Minibinder variants against a Streptomycetaceae NUDIX domain-containing protein

Target sequence: MSKPWMPREEFVKTLPRALHGCGVLLFDPVGRLLLLHDSYSESRAAQGWPQRWWAPGGLLDAGEAPVDGARRELLEETGLRMDGPLVPIGVDFLPPAEGWPPVTTYFFCGGALTWQQVESITLSEEHDDHQFRQLSEWEDPLSSTMHGRLTALVAAHATGRQVILHCGRPM

Starting minibinder: SSDYYSENQREFLRLAGDLMDNQTKEDMRKLKKLLKEHPKDSDEMFDLMSPLGSPIFKVIDKFGGLD

Here is the predicted structure of the unmutated complex.
């Protein structure tokens, strides 16, 4: 017998597990990309831990559509209320390993902020700084993986396409 | 297994899982040792986790870092 009947709740427990996340690319009016600085980074750098710069984003809540998670994380992390369109620009897939489930992250672009929106950014406790830089100027503070991921996503947006990435790299 | 992860990246993921499971100073010490011994890999390991909102960092912070 390949599979016995089971109640729906038990059947759902047999299905593969995955994590889902979201990220949002935003620019200032002159095309500089927004990243947020992890508030732990300075004390951790003194202990040899890496610096952390990230796009606004995070894991989805249960039952949350990716675009809704993107708006929620952006509001929580920056105070920006983005009611306009968030354009899907790509997906990054992290394969499962070492007991960790796979992670699929949905990336959106919210376009250019107004200067009023830039001035209104208010960070949560999780971040202690934010900066806008040209993508090329992000190369030094980021790992090659993170910079490559952002480069692929920005290029997809500029050409009106979407990209599927594996560990930040185009397939 | 996937060819997307290096041996050090797999060890990082394993040690991060051990730290989450056991929440001991020894698990933290092993993870810090790996990061110190492989400084170029450190940024790559943490950037691989960036879409997750850094669950490894949340565990580290929950226990106040390790001395």
């Amino acid at each position: 017998m390949s599979k016995p009947w089971m109640p729906r709740e038990e059947f759902v427990k047999t299905l593969p597990r995955a994590l889902h996340g979201c990220g949002v690319l935003l620019f200032d009016p002159v095309g500089r990309l927004l990243l947020l600085h992890d508030s732990y980074s300075e004390s951790r750098a003194a202990q040899g831990w890496p610096q952390r710069w990230w796009a606004p984003g995070g894991l989805l809540d249960a039952g949350e559509a990716p675009v809704d998670g993107a708006r929620r994380e952006l509001l929580e992390e920056t105070g920006l209320r983005m009611d306009g369109p968030l354009v899907p620009i790509g997906v990054d897939f992290l394969p499962p390993a070492e007991g960790w489930p796979p992670v699929t992250t949905y990336f959106f672009c919210g376009g250019a902020l107004t200067w009023q929106q830039v001035e209104s950014i208010t960070l949560s406790e999780e971040h202690d700084d934010h900066q806008f830089r040209q993508l090329s100027e992000w190369e030094d503070p980021l790992s090659s993986t993170m910079h490559g991921r952002l480069t692929a996503l920005v290029a997809a947006h500029a050409t009106g396409r979407q990209v599927i990435l594996h560990c930040g790299r185009p397939m | 297994s996937s060819d997307y992860y290096s041996e050090n990246q797999r060890e990082f993921l394993r040690l991060a899982g051990d730290l989450m499971d056991n929440q001991t100073k020894e698990d933290m010490r092993k993870l810090k040792k790996l990061l110190k011994e492989h400084p170029k890999d450190s940024d790559e390991m943490f950037d691989l986790m960036s879409p997750l909102g850094s669950p490894i960092f949340k565990v580290i912070d929950k226990f106040g870092g390790l001395d």

Every structure and every effect on binding described here comes from computation, not from experiment.

1. Q: The parent, meaning the best design so far, is initially the starting minibinder. Its Gly53, in helix 3, makes no lasting contact with the target. What does G53K do?

A: It is expected to enhance affinity, and this design becomes the parent. Lys53 lies against target Trp54 and hydrogen-bonds to target His127, so the gain probably comes from a long side chain reaching surface that glycine cannot.

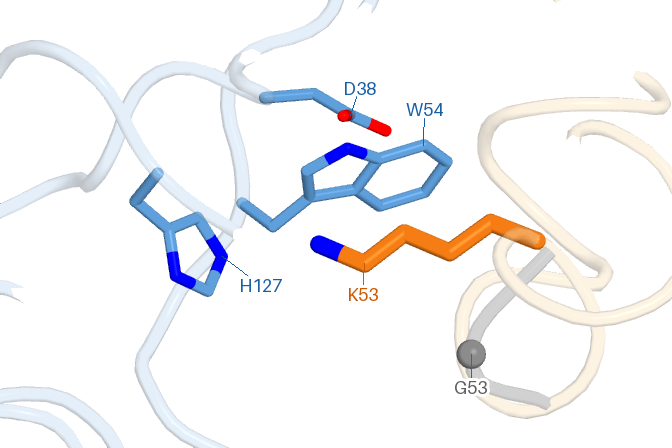
G53K, with the old residue in gray, the new in orange, and target Asp38, Trp54 and His127 in blue. In every panel, a dashed line is a polar contact in that particular model; some don't hold up in repeat predictions, and the text doesn't count them.

2. Q: Binder Leu13 (helix 1) touches target Glu98 and Trp100, Lys32 (helix 2) hydrogen-bonds to target Gln47, and Ile60 (helix 3) rests on target Trp49. What follows from combining L13K, K32R and I60Q?

A: The design is predicted to bind far more weakly, and the parent stays. It cannot be placed reliably on the target, so its contacts are unknown. Trading hydrophobic residues for polar ones beside tryptophans may be costly, but no single mutation can be blamed.

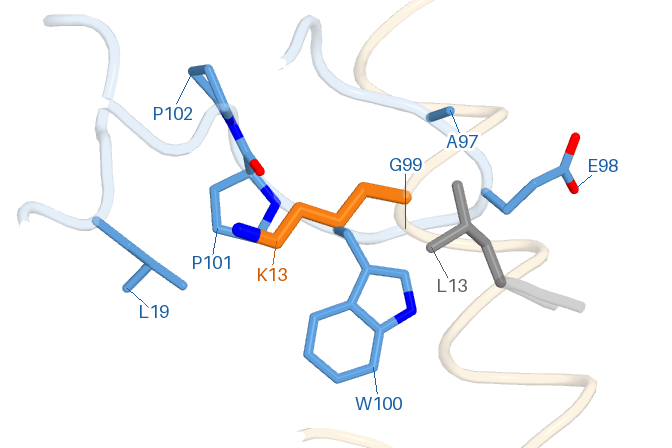
L13K overlaid on the parent's pose, with target residues including Glu98 and Trp100.

3. Q: Binder Met28, in helix 2, only grazes target Trp49. How does M28Y fare?

A: Predicted affinity is about the same, and the mutation is not kept. Tyr28 both contacts and hydrogen-bonds to Trp49, yet these additions bring no evident benefit.

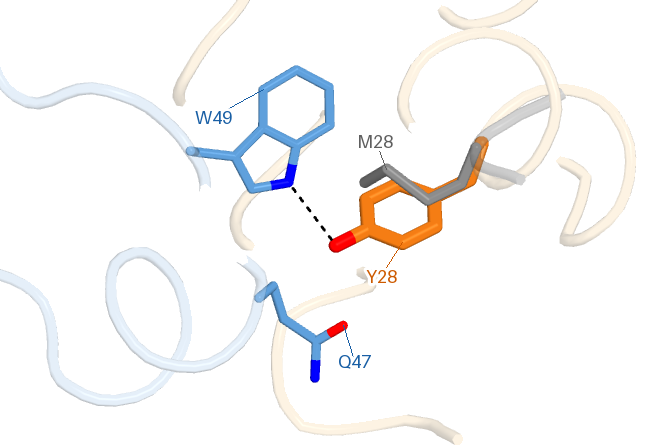
M28Y beside target Gln47 and Trp49.

4. Q: Tyr4, in the binder's N-terminal loop, lies against target Pro95, His166 and Cys167 and hydrogen-bonds to His166. What is the effect of Y4T?

A: Binding is expected to be essentially unchanged, so the parent stands. Thr4 retains only the Pro95 contact, suggesting that the tyrosine's other interactions contribute little.

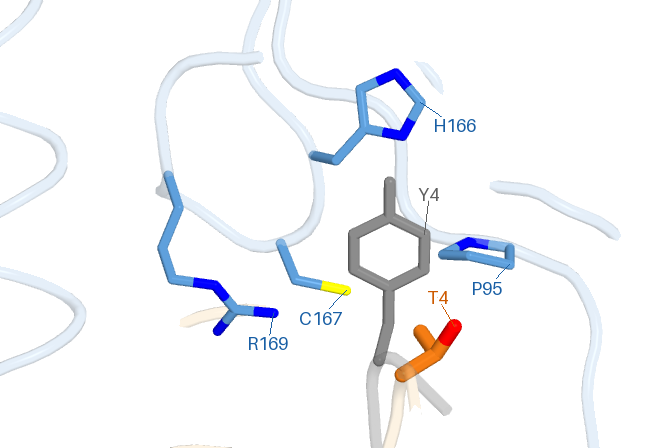
Y4T with target Pro95, His166, Cys167 and Arg169.

5. Q: Binder Gly17 (helix 1) brushes target Trp100. In helix 3, Glu44 hydrogen-bonds to target Ser144 and touches Thr145, while binder Phe57 sits among target Asp38, Arg44, Arg52 and Trp54. What happens with G17E, E44K and F57Y together?

A: They are expected to reduce affinity sharply and are dropped. Glu17 meets target Gly99 and Trp100, while Lys44 hardly reaches Ser144 or Thr145. Tyr57 hydrogen-bonds to Asp38 and contacts target Tyr40 and Trp49. The charge reversal at 44 or the new charge beside Trp100 could be responsible, but the effects cannot be separated.

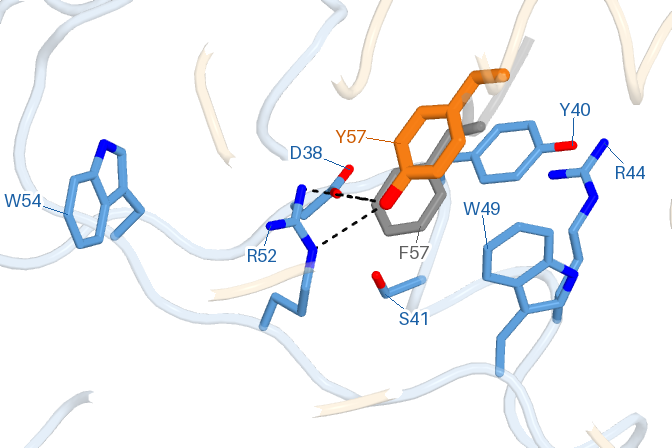
F57Y among target residues including Asp38, Tyr40, Arg44 and Trp49.

6. Q: Binder Tyr4 still contacts target Pro95, His166 and Cys167. How does an acidic replacement, Y4D, compare?

A: It is predicted to bind about as tightly as the parent, which is retained. Asp4 keeps the Pro95 contact and a hydrogen bond to His166 but loses Cys167. Again the aromatic ring appears dispensable.

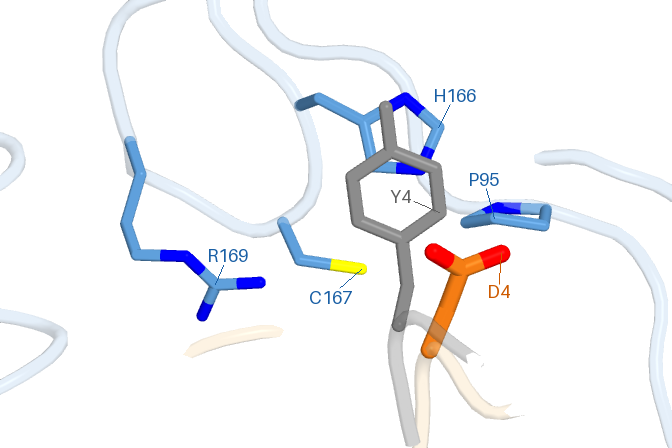
Y4D near target Pro95, His166, Cys167 and Arg169.

7. Q: Binder Arg10, in helix 1, lies alongside target Glu98. What does R10Y do?

A: The design is predicted to bind more weakly and is set aside. Tyr10 touches target Ala97 as well as Glu98, so lost contact is not the explanation. A rigid, bulky ring may suit this acidic loop less well than a flexible polar chain.

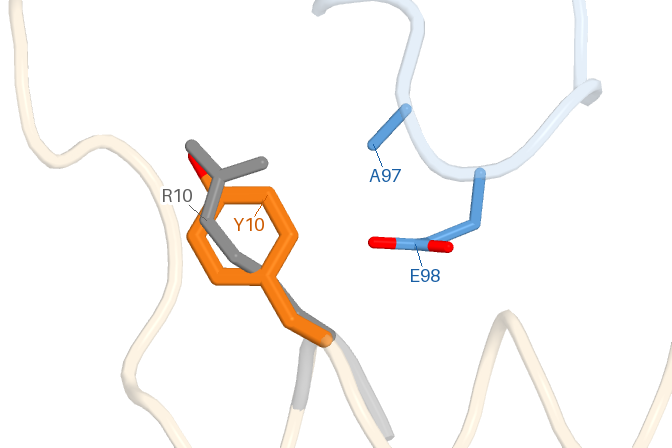
R10Y next to target Ala97 and Glu98.

8. Q: Binder Phe46, in helix 3, rests against target Trp49 and Arg52. What comes of F46M?

A: Little change in affinity is expected, and Phe46 stays. Met46 reaches the same residues plus target Pro50, so a flexible hydrophobic chain can apparently stand in for the ring.

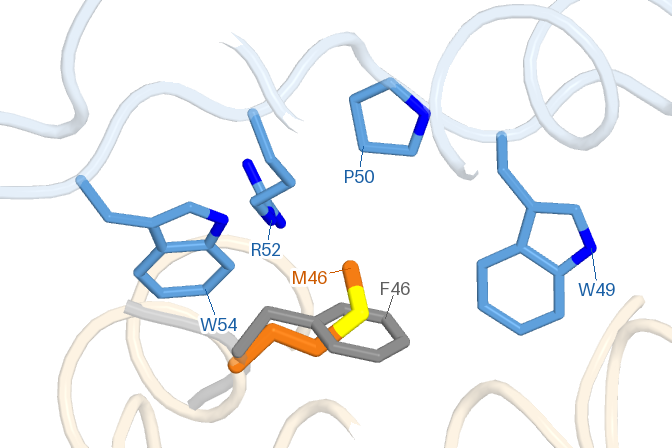
F46M with target Trp49, Pro50, Arg52 and Trp54.

9. Q: Binder Phe57 contacts target Asp38, Arg44, Arg52 and Trp54. How does F57I affect binding?

A: Predicted binding stays roughly level, and the parent is kept. Ile57 has no persistent contact with the target, so the contacts do not explain why the mutation is tolerated.

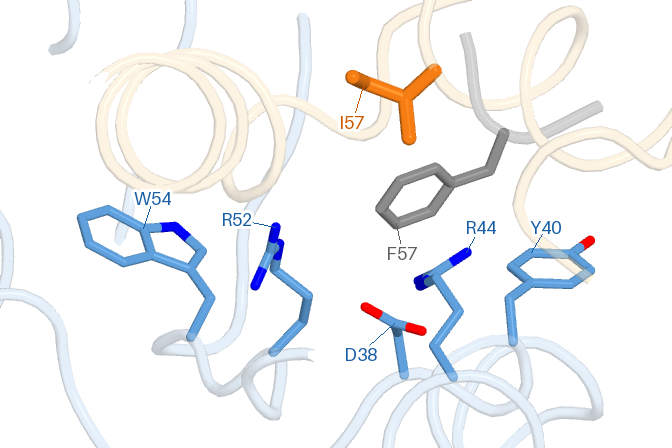
F57I amid target Asp38, Tyr40, Arg44, Arg52 and Trp54.

10. Q: Binder Ile60 leans on target Trp49 from helix 3. What is the result of I60W?

A: Expected affinity is similar, so Ile60 remains. Trp60 meets the same target tryptophan and finds no new partner, which may be why its extra bulk adds nothing.

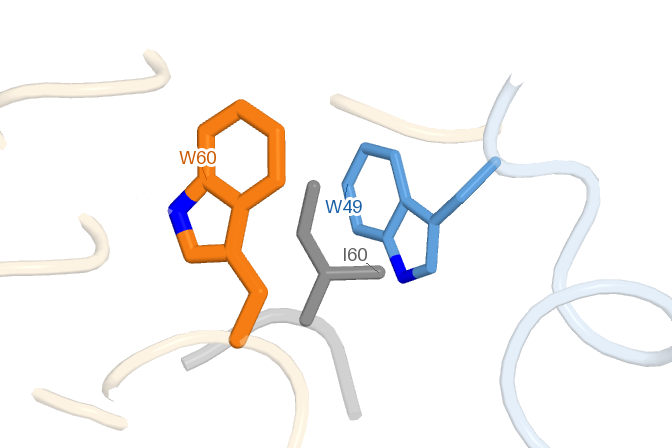
I60W beside target Trp49.

11. Q: Binder Glu44 hydrogen-bonds to target Ser144 and touches Thr145. What does E44T do?

A: The mutation is predicted to be about neutral and is not carried forward. Thr44 keeps the Thr145 contact without the hydrogen bond, implying that neither this bond nor the negative charge is essential.

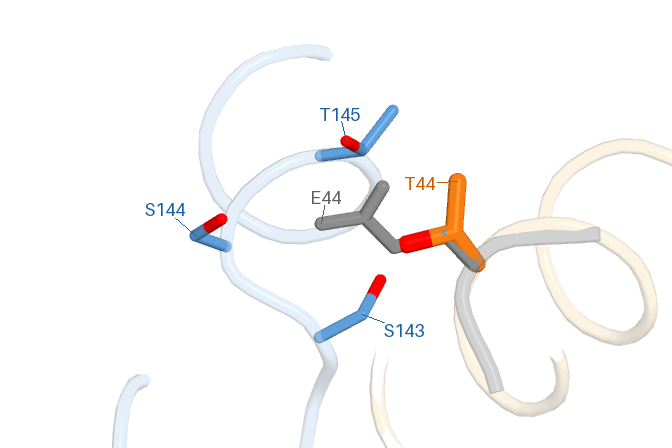
E44T with target Ser143, Ser144 and Thr145.

12. Q: Binder Arg10 contacts target Glu98. How does R10Q fare?

A: The design is expected to bind much like the parent, which stays. Gln10 is uncharged and only skims Glu98. This suggests that R10Y suffers from the tyrosine itself more than from losing the positive charge.

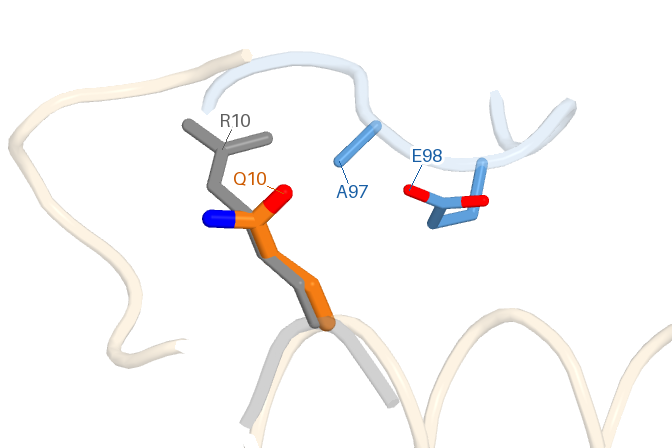
R10Q near target Ala97 and Glu98.

13. Q: In binder helix 2, Met28 grazes target Trp49 and Leu35 rests on it. Binder Gly64, in helix 3, scarcely reaches target Gln47. What do M28Y, L35V and G64V do together?

A: The design is predicted to bind more tightly and becomes the parent. Tyr28 lies against Trp49 and hydrogen-bonds to it, Val35 preserves its Trp49 contact, and Val64 meets target Ser43 and Arg44. Since M28Y alone is neutral, the gain probably involves one or both valines, perhaps together with the tyrosine.

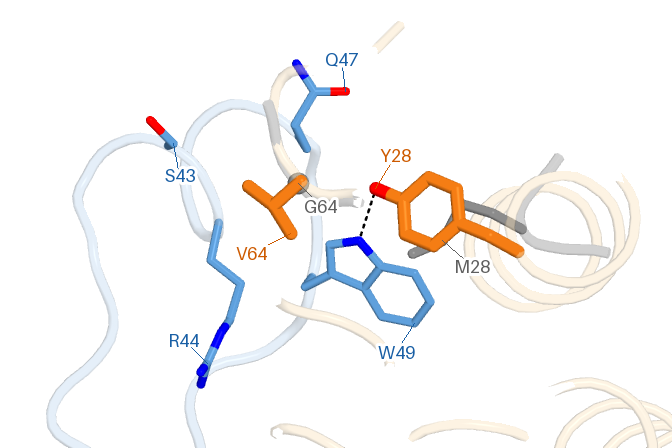
G64V and M28Y with target Ser43, Arg44, Gln47 and Trp49.

14. Q: In this parent, binder Ile60 still touches target Trp49. What is the effect of I60P?

A: It is expected to reduce affinity and is discarded. Pro60 loses Trp49, and the backbones of binder Asp47 and Leu48 lose their hydrogen bonds to target Arg149. Proline lacks a backbone NH and may distort helix 3. New salt bridges from binder Lys53 to target Glu77 and Glu126 apparently fail to compensate.

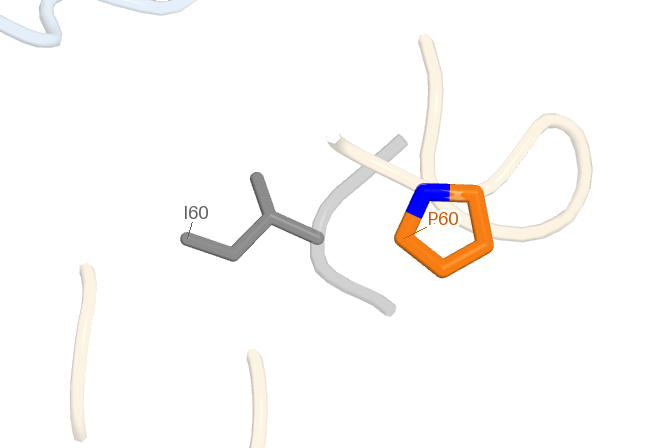
I60P, with no target residue near enough to be drawn.

15. Q: Binder Tyr4 contacts target Pro95, His166 and Cys167, and binder Leu13 contacts target Glu98 and Trp100. Binder Asp47, in helix 3, forms a salt bridge with target Arg52, hydrogen-bonds to Ser143 and Arg149, and touches Met146. What follows from Y4F, L13I and D47L?

A: Much weaker binding is predicted, so the parent stands. Phe4 and Ile13 keep their neighbors, although Phe4 loses the His166 hydrogen bond. Leu47 still touches Arg52 and Met146 but makes none of the aspartate's polar interactions, and binder Leu48 loses its backbone bond to Arg149. Disruption of this network is a plausible cause, though D47L is not tested alone.

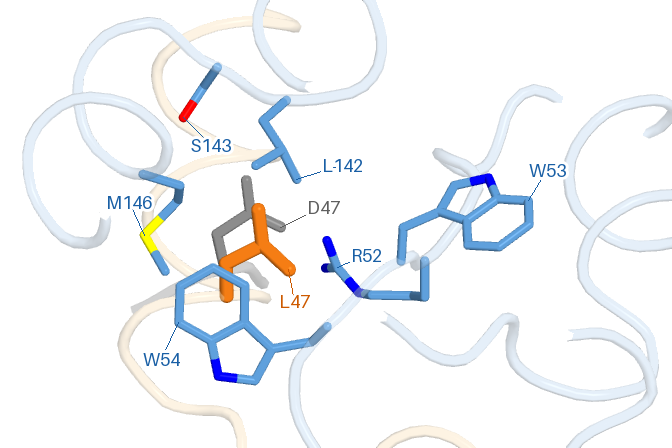
D47L among target residues including Arg52, Ser143 and Met146.

16. Q: Binder Ala16, in helix 1, makes only glancing contact with target Trp100. What does A16L do?

A: It is expected to enhance affinity and is kept. Leu16 settles against Trp100, where the larger hydrophobic side chain probably covers more of the indole ring. Elsewhere, binder Tyr28 gains a hydrogen bond to target Gln47, while binder Leu52 loses contact with Trp100.

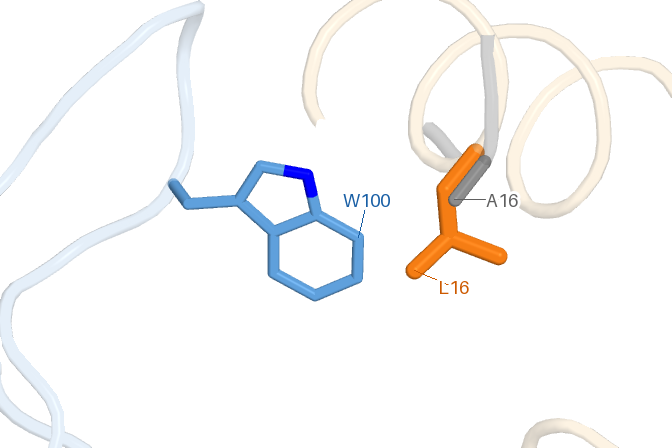
A16L beside target Trp100.

Design 16 is the best overall. It carries A16L, M28Y, L35V, G53K and G64V and is predicted to bind far more tightly than the starting minibinder.

Final sequence: SSDYYSENQREFLRLLGDLMDNQTKEDYRKLKKLVKEHPKDSDEMFDLMSPLKSPIFKVIDKFVGLD

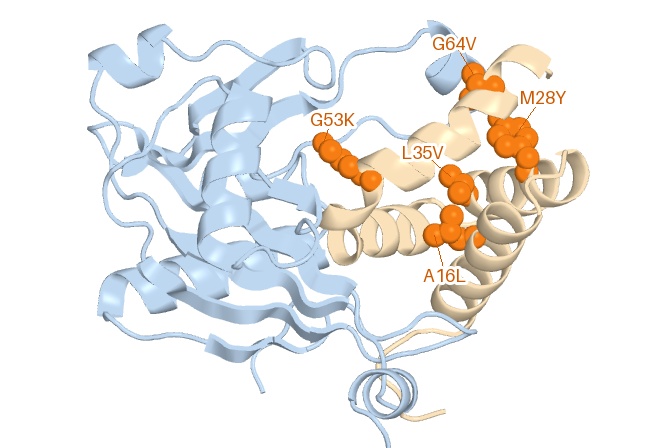
The final complex, with the target in pale blue, the binder in pale orange, and side chains that differ from the start as orange spheres.

The predictions favor a binder that covers the target's tryptophans. Binder Leu13, Leu16 and Met20 give target Trp100 hydrophobic partners, and binder Tyr28, Val35, Phe46 and Ile60 surround target Trp49. At position 53, a long, positively charged lysine lies along target Trp54 and, in the final model, reaches Asp38 and His127. They also favor keeping an aspartate at 47, facing target Arg52 and Ser143, and a small hydrophobic residue at 64, although the evidence for both comes from combined mutations.

Binder positions 4, 44, 46 and 57 tolerate the single replacements tried, as 10 does glutamine and 60 does tryptophan, without predicted gain. The predictions disfavor proline at 60 in helix 3 and tyrosine at 10. Less certainly, they argue against placing polar or charged side chains at 13, 17 and 60, reversing the charge at 44, or making position 47 hydrophobic.